Nanobody variants against a Rhodococcus jostii ChrR cupin-like protein

The nanobody covered a patch of β-strands and adjoining loops on the ChrR Cupin-like domain-containing protein from Rhodococcus jostii, a surface that mixes acidic, small polar and hydrophobic side chains. All structures and binding outcomes described here were predicted by computer, and none was measured.

Target sequence: MPKPEMEFHRTQARWVQPEDAAPGVWEQQLSHDPETGDTSLLQRYDPGTRTTAGVITHEFWEEVLLLEGDLRDITLNRTFTAGMYACRPPGMRHGPYLSTLGCLMFVNTRYPTGA

Starting nanobody: QVQLVESGGGLVQAGGSLRLSCAASGRTSDLNIMGWFRQAQGKEREFVATISVRRGRLYYTNSVKGRFTISRDDATNTVYLQMNSLKPEDTAIYYCAAVRNVYTNGIYFDDGDVYWGQGTQVTVSS

Structure prediction before any mutation:
């Protein structure tokens, strides 16, 4: 089944803590394609949240729009804030991150075709 | 640029109350989150409370829940921290912090910064 047809609706208030994420990282799935694994979600960092040590890579394309707050890439020593956008191809090295005031992000992940 | 000026600190007996203020000036139309941090002597700066400017979402560190209240006056870009039932362990320099959106006028590139005030001392005596 592809992603469902969903018009504007209130997002659910239920946040879940991903199993392998650092304390203070929360996610809310918005839509999911069970055949491809493609997902859209909200991701929230509580104030003071630091991701686990080490550079992050993913096997999927990841697009991120920062909606609120701050996110510091520790490797680059650069702080990103609301309104900024990232597009990460599979294998792109990024992070780790620290959020000082907390942040909220829209995240879309999609797997390469034919993978 | 955003400038933050704290006020309202001082000496108070345990059990007492203080209200801190943080006035923001400069490019304030894009303020996104404001908050309070504190640093006791010899310790790392720690999160106390934050408020999302548009959504009003509040966060508190566990040790202050039920005693401290963060609030904001939209008209004056001022954030308050009402501190009740103060304890000696609340003694610290309290810092205001803020972040703003970088999305302006279709030109997106403005490195993000967390802005900090100079701090205001709160001392709670037993």
């Amino acid at each position: 089944m592809p992603k469902p047809e969903m018009e504007f609706h209130r997002t659910q208030a239920r946040w879940v803590q991903p199993e392998d994420a650092a304390p203070g990282v929360w996610e809310q799935q918005l839509s999911h394609d069970p055949e491809t694994g493609d997902t859209s979600l909200l991701q929230r960092y509580d104030p003071g949240t630091r991701t686990t040590a080490g550079v992050i890579t993913h096997e999927f394309w990841e697009e991120v729009l920062l909606l609120e707050g701050d996110l510091r890439d520790i490797t680059l020593n650069r702080t990103f804030t609301a309104g900024m956008y990232a597009c990460r191809p599979p294998g792109m090295r990024h992070g780790p991150y620290l959020s000082t005031l907390g942040c909220l992000m829209f995240v879309n992940t999609r797997y390469p075709t034919g993978a | 640029q955003v400038q933050l000026v704290e006020s309202g600190g001082g000496l108070v007996q345990a059990g007492g109350s203080l209200r801190l203020s943080c006035a923001a000036s400069g490019r304030t139309s894009d303020l996104n989150i404001m908050g309070w941090f504190r640093q006791a002597q010899g310790k790392e700066r720690e999160f106390v409370a934050t408020i999302s400017v548009r959504r009003g979402r509040l966060y508190y560190t566990n040790s202050v829940k039920g005693r401290f209240t963060i609030s904001r006056d939209d008209a004056t870009n001022t954030v308050y921290l009402q501190m009740n039932s103060l304890k000696p362990e609340d003694t610290a320099i309290y810092y205001c912090a803020a972040v703003r959106n970088v999305y302006t006028n279709g030109i997106y590139f403005d490195d993000g910064d967390v802005y900090w005030g100079q701090g205001t001392q709160v001392t709670v005596s037993s």

Numbering runs sequentially along each chain, without an antibody scheme. At the start, CDR1 and CDR2 surrounded target Glu68, framework aromatics lay against target Pro47, Thr100 and Leu101, and CDR3 followed the target stretch from Arg78 to Met84. Each variant was made from the best design so far, called the template.

1. N32S + F109H + G112N altered CDR1 and CDR3. Binder Asn32 had rested against target Glu68 and hydrogen-bonded to the Gly69 backbone, Phe109 had grazed target Arg78, and Gly112 had shared a backbone hydrogen bond with target Thr79. Predicted affinity was essentially unchanged, and the starting design remained the template. Ser32 kept the Gly69 bond, His109 found no stable partner, and Asn112 bonded to target Thr81 instead, so the exchanges may have balanced out.

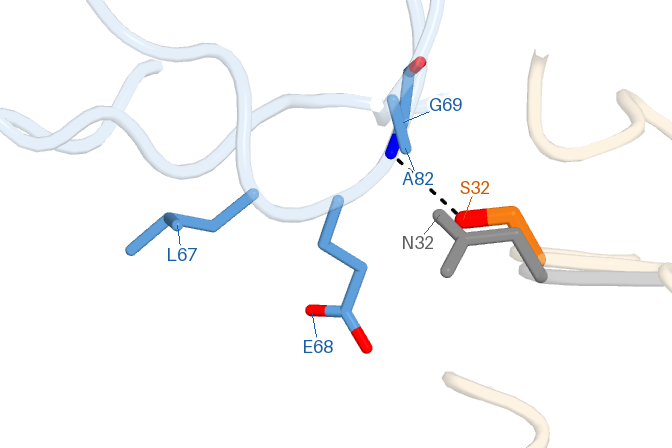
N32S is shown with the old side chain in gray, the new one in orange, and target Leu67, Glu68, Gly69 and Ala82 in blue. Dashes in these pictures mark polar contacts in a single prediction; only those that persist from model to model count as bonds in the text.

2. V102G + F109Q removed two hydrophobic side chains from CDR3. Val102 had contacted target Met84 and made a backbone hydrogen bond with target Ala82, while Phe109 had only brushed target Arg78. Predicted affinity rose, and this variant became the template. Gly102 lay loosely by target Thr81 and Ala82, Gln109 had no lasting contact, and binder Gly112 lost its bond to target Thr79. These losses do not explain the gain, although glycine's flexibility may have let the loop settle more comfortably.

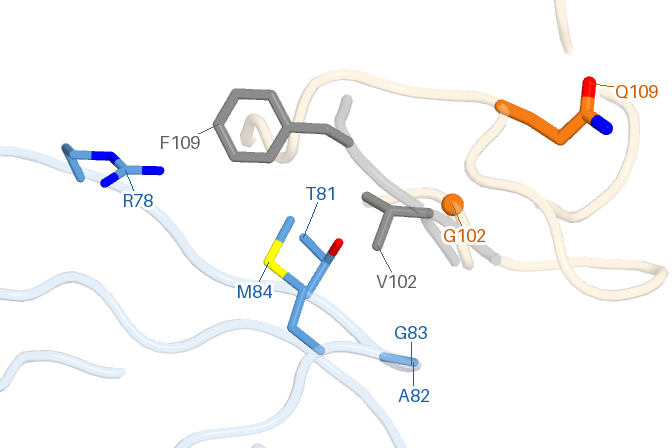
V102G + F109Q is shown with target Arg78, Thr81, Ala82, Gly83 and Met84.

3. G35Y + S52T enlarged CDR1 Gly35, which had just reached target Leu101, and CDR2 Ser52, which had hydrogen-bonded to target Glu68. The variant ranked far lower and was dropped. It could not be placed reliably on the target, so its contacts were unknown. A tyrosine ring may not have fitted beside Leu101, though threonine's extra methyl group could also have interfered.

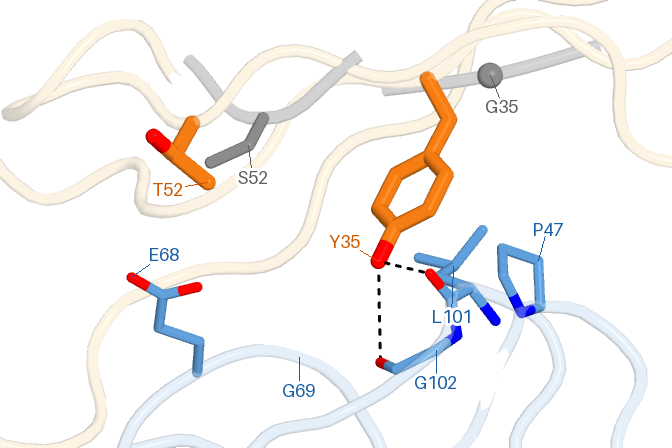
G35Y + S52T is shown near target Pro47, Glu68, Gly69 and Leu101.

4. T50I + R57H + G102T spanned CDR2 and CDR3. Binder Thr50 had sat against target Pro47 and Leu101, Arg57 had skimmed target Arg44, and Gly102 had lightly met target Thr81 and Ala82. The result was a predicted loss, and the template stood. Ile50 kept only Pro47, His57 had no stable partner, and Thr102 hydrogen-bonded to Thr81, while binder Ala97 gained contact with Leu101. A poorer fit at position 50 or reduced flexibility at 102 might have outweighed the new bond.

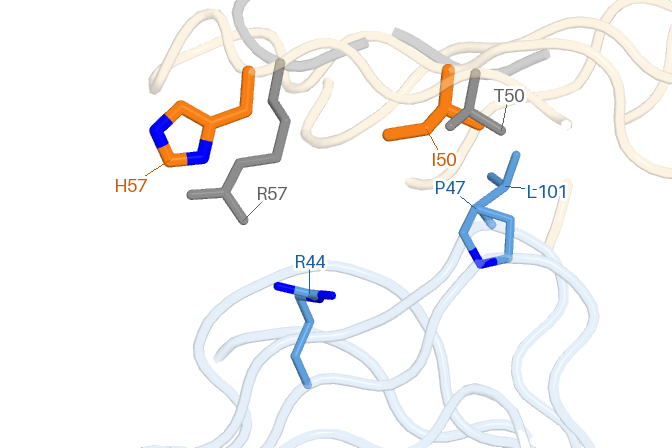
T50I + R57H is shown with target Arg44, Pro47 and Leu101.

5. G35Y + G102Y put aromatic rings at two binder glycines, the first marginally in contact with target Leu101 and the second with target Thr81 and Ala82. Predicted affinity fell sharply, and neither replacement was kept. No dependable binding geometry emerged. Both variants containing Tyr35 had now behaved this way, which suggested crowding there, although that replacement was not tested alone.

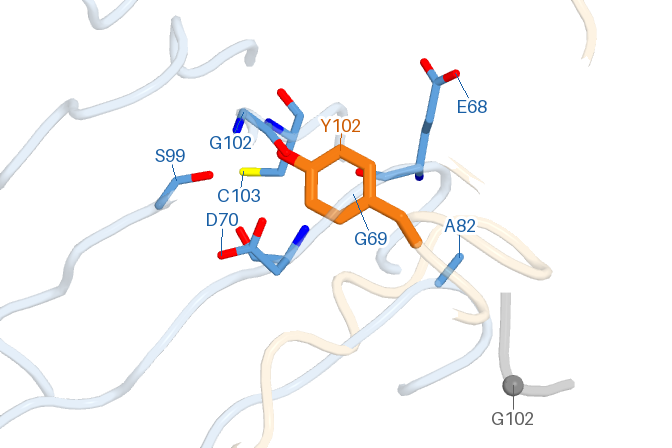
G102Y is shown on the variant laid onto the template's pose, with target residues including Glu68, Gly69, Asp70 and Ala82.

6. Y108D + G112D added two acidic groups to CDR3. Tyr108 had lain against target Gly83 and Met84, hydrogen-bonding to the Gly83 backbone, and Gly112 had grazed target Thr79 and Thr81. The variant ranked about level with the template, which was retained. Asp108 disengaged and Asp112 stayed peripheral. Binder Asp113 gained a hydrogen bond to target Thr79, while Ser52 lost its bond to target Glu68. The tyrosine's contacts seemed either dispensable or compensated.

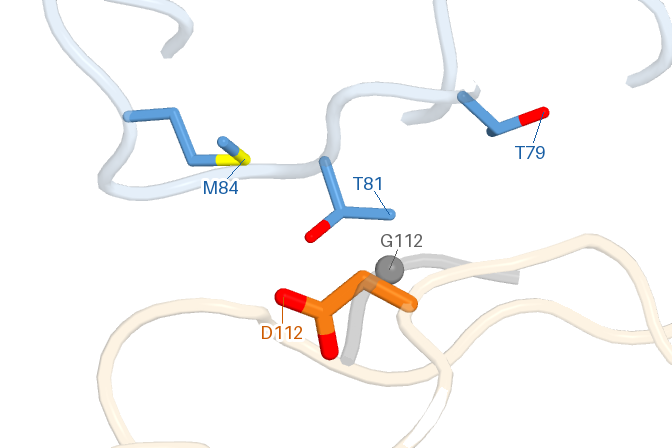
G112D is shown beside target Thr79, Thr81 and Met84.

7. D111E lengthened an acidic CDR3 side chain that had made glancing contact with target Thr79 and Met84. Predicted affinity held steady, so the template did not change. Glu111 had no persistent target contact, consistent with an exposed position where an extra methylene matters little.

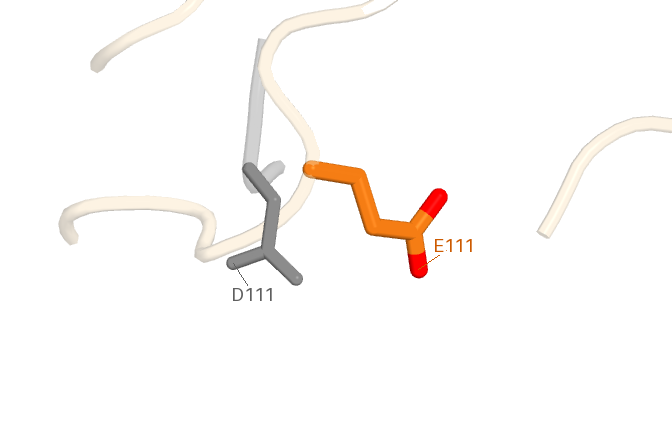
D111E is shown with no target residue close enough to be drawn.

8. N32R + S52P + R100H changed all three CDRs. Binder Asn32 had hydrogen-bonded to the target Gly69 backbone and Ser52 to target Glu68, while Arg100 had brushed target Thr81. The variant underperformed in silico and was set aside. Arg32 formed a salt bridge with Glu68, Pro52 made no stable contact, and His100 remained marginal. Binder Tyr59 gained contact with target Asp46, but Ile33 and Val99 lost their packing against Glu68 and Thr81, respectively. The salt bridge apparently did not repay the lost hydrogen bonds, and proline may also have strained CDR2.

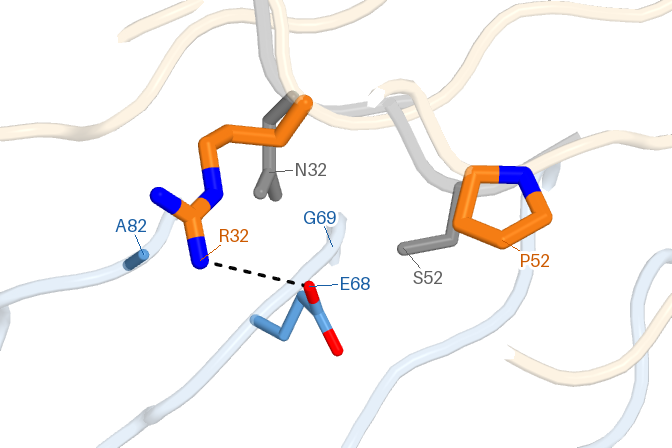
N32R + S52P is shown with target Glu68, Gly69 and Ala82.

9. N32S + G112D + V114I combined one CDR1 replacement with two in CDR3. Asn32 had bonded to target Gly69, Gly112 had skimmed target Thr79 and Thr81, and Val114 had leaned on target Asp70 and Thr100. There was no clear predicted gain or loss, and the template stayed. Ser32 preserved the bond, Asp112 remained at the fringe, and Ile114 additionally reached target Leu101. That extra packing may have been offset by binder Val99 drawing away from Thr81.

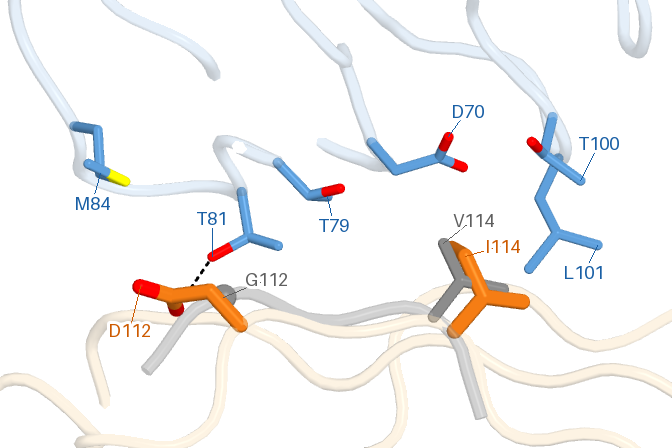
V114I + G112D is shown with target Asp70, Thr79, Thr81, Met84, Thr100 and Leu101.

10. N32S + R55F + V114I replaced CDR2 Arg55, which had formed a salt bridge with target Glu68, along with Asn32 at target Gly69 and Val114 at target Asp70 and Thr100. The ranking hardly moved, and nothing was carried forward. Ser32 and Ile114 kept the same partners, Phe55 lay against Glu68, and binder Val99 again lost target Thr81. Packing by the ring may have partly substituted for the charge pair.

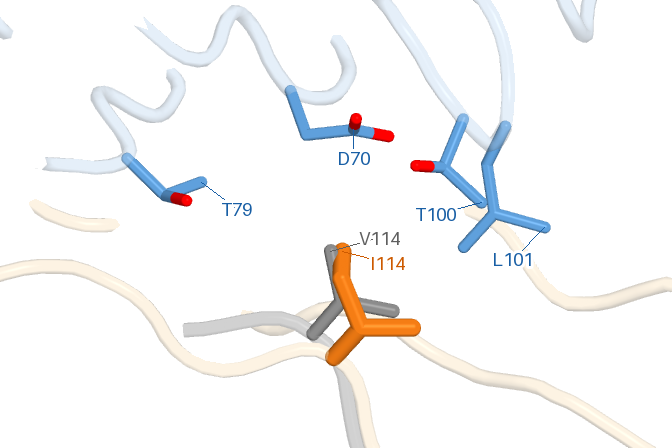
V114I is shown near target Asp70, Thr79, Thr100 and Leu101.

11. N101S + Y108D shortened two CDR3 side chains. Asn101 had contacted target Ala82, and Tyr108 had engaged target Gly83 and Met84. The variant roughly matched the template in silico and did not displace it. Ser101 only grazed Ala82, and Asp108 had no steady partner. With no compensating contacts evident, both original side chains appeared to contribute little.

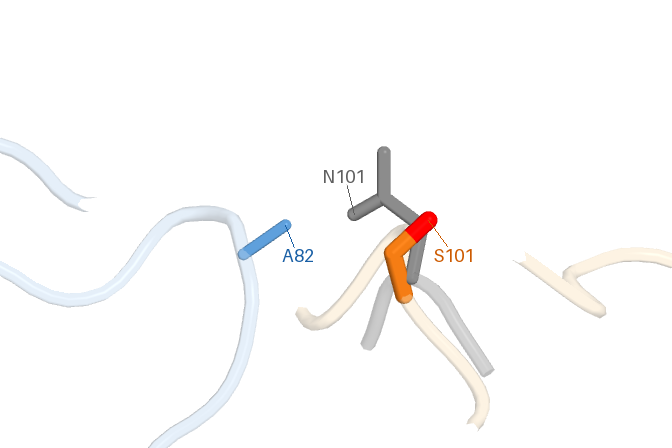
N101S is shown beside target Ala82.

12. N32Y + A97I added bulk at CDR1 Asn32, the hydrogen-bond partner of target Gly69, and at CDR3 Ala97, which had lightly touched target Leu101. A large predicted loss followed, and the variant was discarded. Its position on the target was too uncertain to assign contacts. Isoleucine may have crowded Leu101, or tyrosine may have been too large for the site by Gly69.

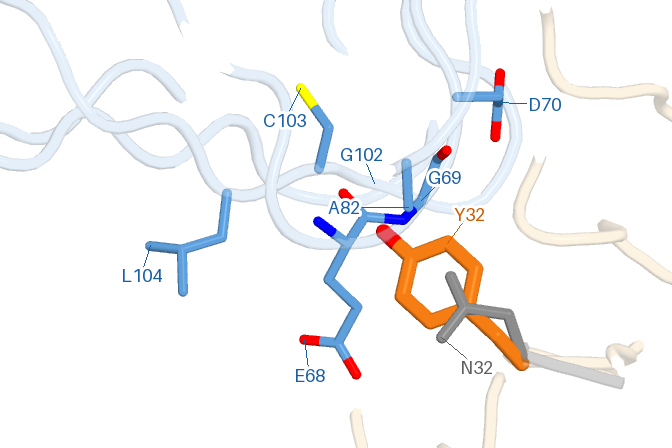
N32Y is shown on the variant laid onto the template's pose, with target residues including Glu68, Gly69, Asp70 and Ala82.

13. Y108F removed the hydroxyl from CDR3 Tyr108, which had hydrogen-bonded to the target Gly83 backbone and rested on Gly83 and Met84. Predicted affinity stayed about the same, leaving the template in place. Phe108 retained only the Met84 contact. This single replacement suggested that the hydrogen bond was worth little, in agreement with the Asp108 variants.

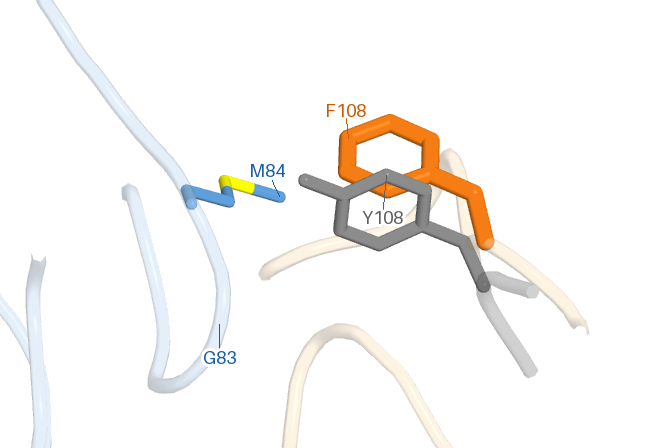
Y108F is shown with target Gly83 and Met84.

14. N32D exchanged an amide for a carboxylate in CDR1, where Asn32 had hydrogen-bonded to the target Gly69 backbone. The variant ranked higher and became the template. Asp32 kept that bond and packed against target Glu68, bringing two negative charges close together. The predicted gain belonged to this replacement alone, but the contacts did not fully explain it. Closer packing or a better backbone hydrogen bond may have outweighed the repulsion.

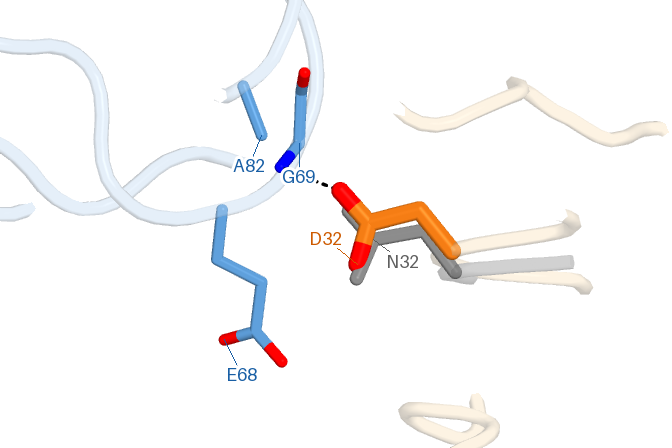
N32D is shown with target Glu68, Gly69 and Ala82.

15. I33V + R100L + Y103F altered CDR1 and CDR3. Binder Ile33 had contacted target Glu68, Gly69 and Leu101, Arg100 had skimmed target Thr81, and Tyr103 had lain on target Gly83 with a backbone hydrogen bond to Ala82. The variant outperformed the template in silico and took its place. Val33 kept Glu68 and Leu101, Leu100 stayed peripheral, and Phe103 settled against target Leu65, Leu67, Ala82 and Gly83. Binder Gly102 now supplied the backbone bond to Ala82, and Ala97 closed onto Leu101. Burying a ring without a hydroxyl among leucines was a plausible cause, though the replacements were not separated.

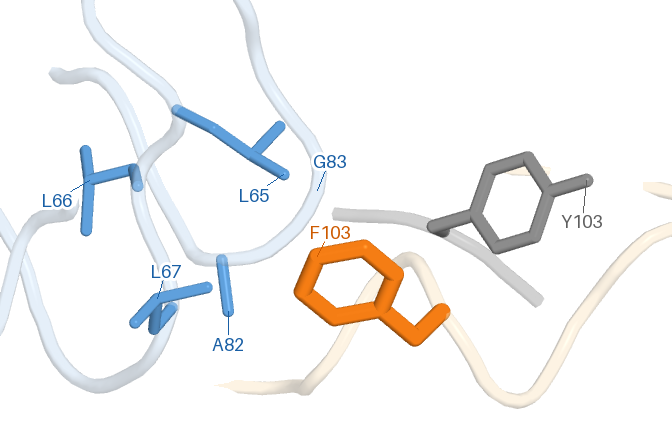
Y103F is shown with target Leu65, Leu66, Leu67, Ala82 and Gly83.

16. R55E + G102W + G112L reversed a CDR2 charge and enlarged two CDR3 glycines. Arg55 had paired with target Glu68, Gly102 had bonded to the target Ala82 backbone, and Gly112 had brushed target Thr79, Thr81 and Met84. Predicted affinity fell steeply, and the template was kept. Glu55 scarcely reached Glu68, and binder Ser52 lost its bond there, although Arg57 took over the salt bridge. Trp102 kept the backbone bond and added a hydrogen bond to Thr81, Leu112 remained marginal, and binder Val99 shifted from target Asp70 to Thr81. Another acid near Glu68, a distorted CDR3, or both could have been responsible.

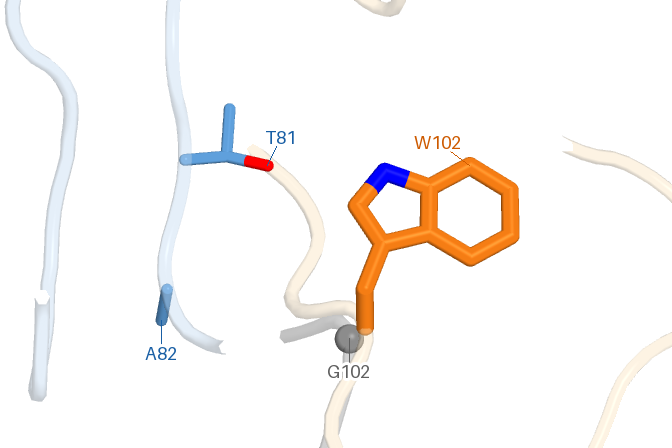
G102W is shown beside target Thr81 and Ala82.

17. R54F + A97W + A98V changed CDR2 and the base of CDR3. Arg54 had hydrogen-bonded to the target Leu67 backbone, while Ala97 had pressed against target Leu101 and Ala98 had just reached it. This variant ranked far lower and was not kept. No trustworthy arrangement of the complex was obtained. Crowding around Leu101 would fit the earlier variants with Tyr35 or Ile97, but removing the Arg54 bond may also have mattered.

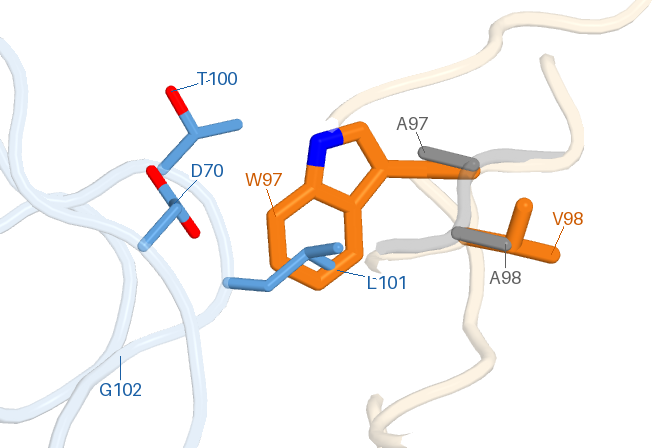
A97W + A98V is shown on the variant laid onto the template's pose, with target Asp70, Thr100, Leu101 and Gly102.

18. T50Y + R55L replaced two CDR2 residues. Thr50 had touched target Pro47 and Leu101, and Arg55 had made the salt bridge to target Glu68. Predicted affinity fell, and the template stood. Tyr50 contacted only Pro47, Leu55 lay against Glu68, and binder Arg57 supplied a substitute salt bridge. Because Ile50 had also lost Leu101 in a lower-ranked variant, and hydrophobic Phe55 had been tolerated, position 50 seemed the likelier cause.

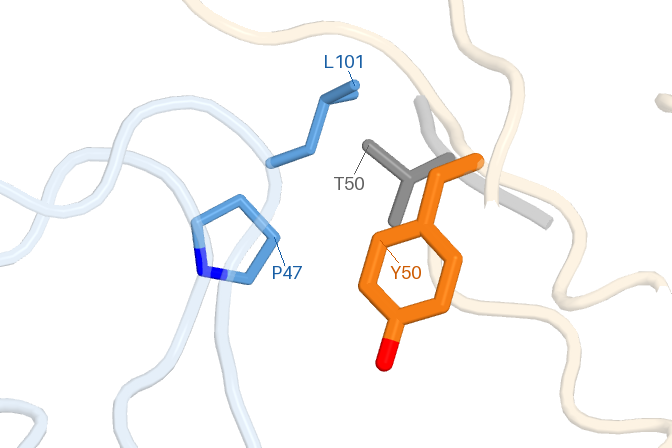
T50Y is shown with target Pro47 and Leu101.

The best design overall was variant 15, carrying N32D + I33V + R100L + V102G + Y103F + F109Q. It ranked far higher than the starting nanobody, and its interface was predicted with moderate confidence.

Final nanobody: QVQLVESGGGLVQAGGSLRLSCAASGRTSDLDVMGWFRQAQGKEREFVATISVRRGRLYYTNSVKGRFTISRDDATNTVYLQMNSLKPEDTAIYYCAAVLNGFTNGIYQDDGDVYWGQGTQVTVSS

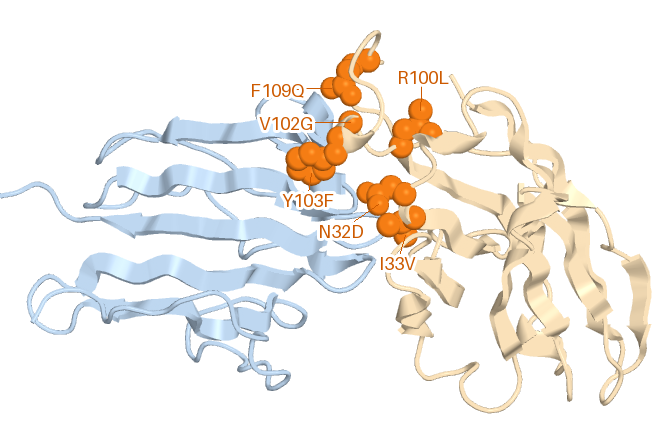
The whole final complex is shown with the target in pale blue, the binder in pale orange, and side chains that differ from the start as orange spheres.

Around target Leu67, Glu68 and Gly69, the predictions favored a short hydrogen-bonding side chain at binder position 32, with aspartate the best tried, supported by Ser52, Arg54 and Arg55. The salt bridge from position 55 appeared replaceable. Target Pro47, Asp70, Thr100 and Leu101 were covered by binder aromatics Phe37, Phe47, Tyr59 and Trp116, together with compact residues at 33, 50, 97, 99 and 114. In CDR3, the favored arrangement was glycine at 102, bonded to the target Ala82 backbone, followed by phenylalanine at 103 against target Leu65 and Leu67. Binder positions 101, 108 and 111 tolerated the replacements tried.

The predictions disfavored variants with larger side chains at binder positions 35, 50 and 97 around target Leu101, bulk at 32 or 102, proline at 52, or an acid at 55. Each of these cautions came from combined replacements, and the most consistent was to leave room for target Leu101.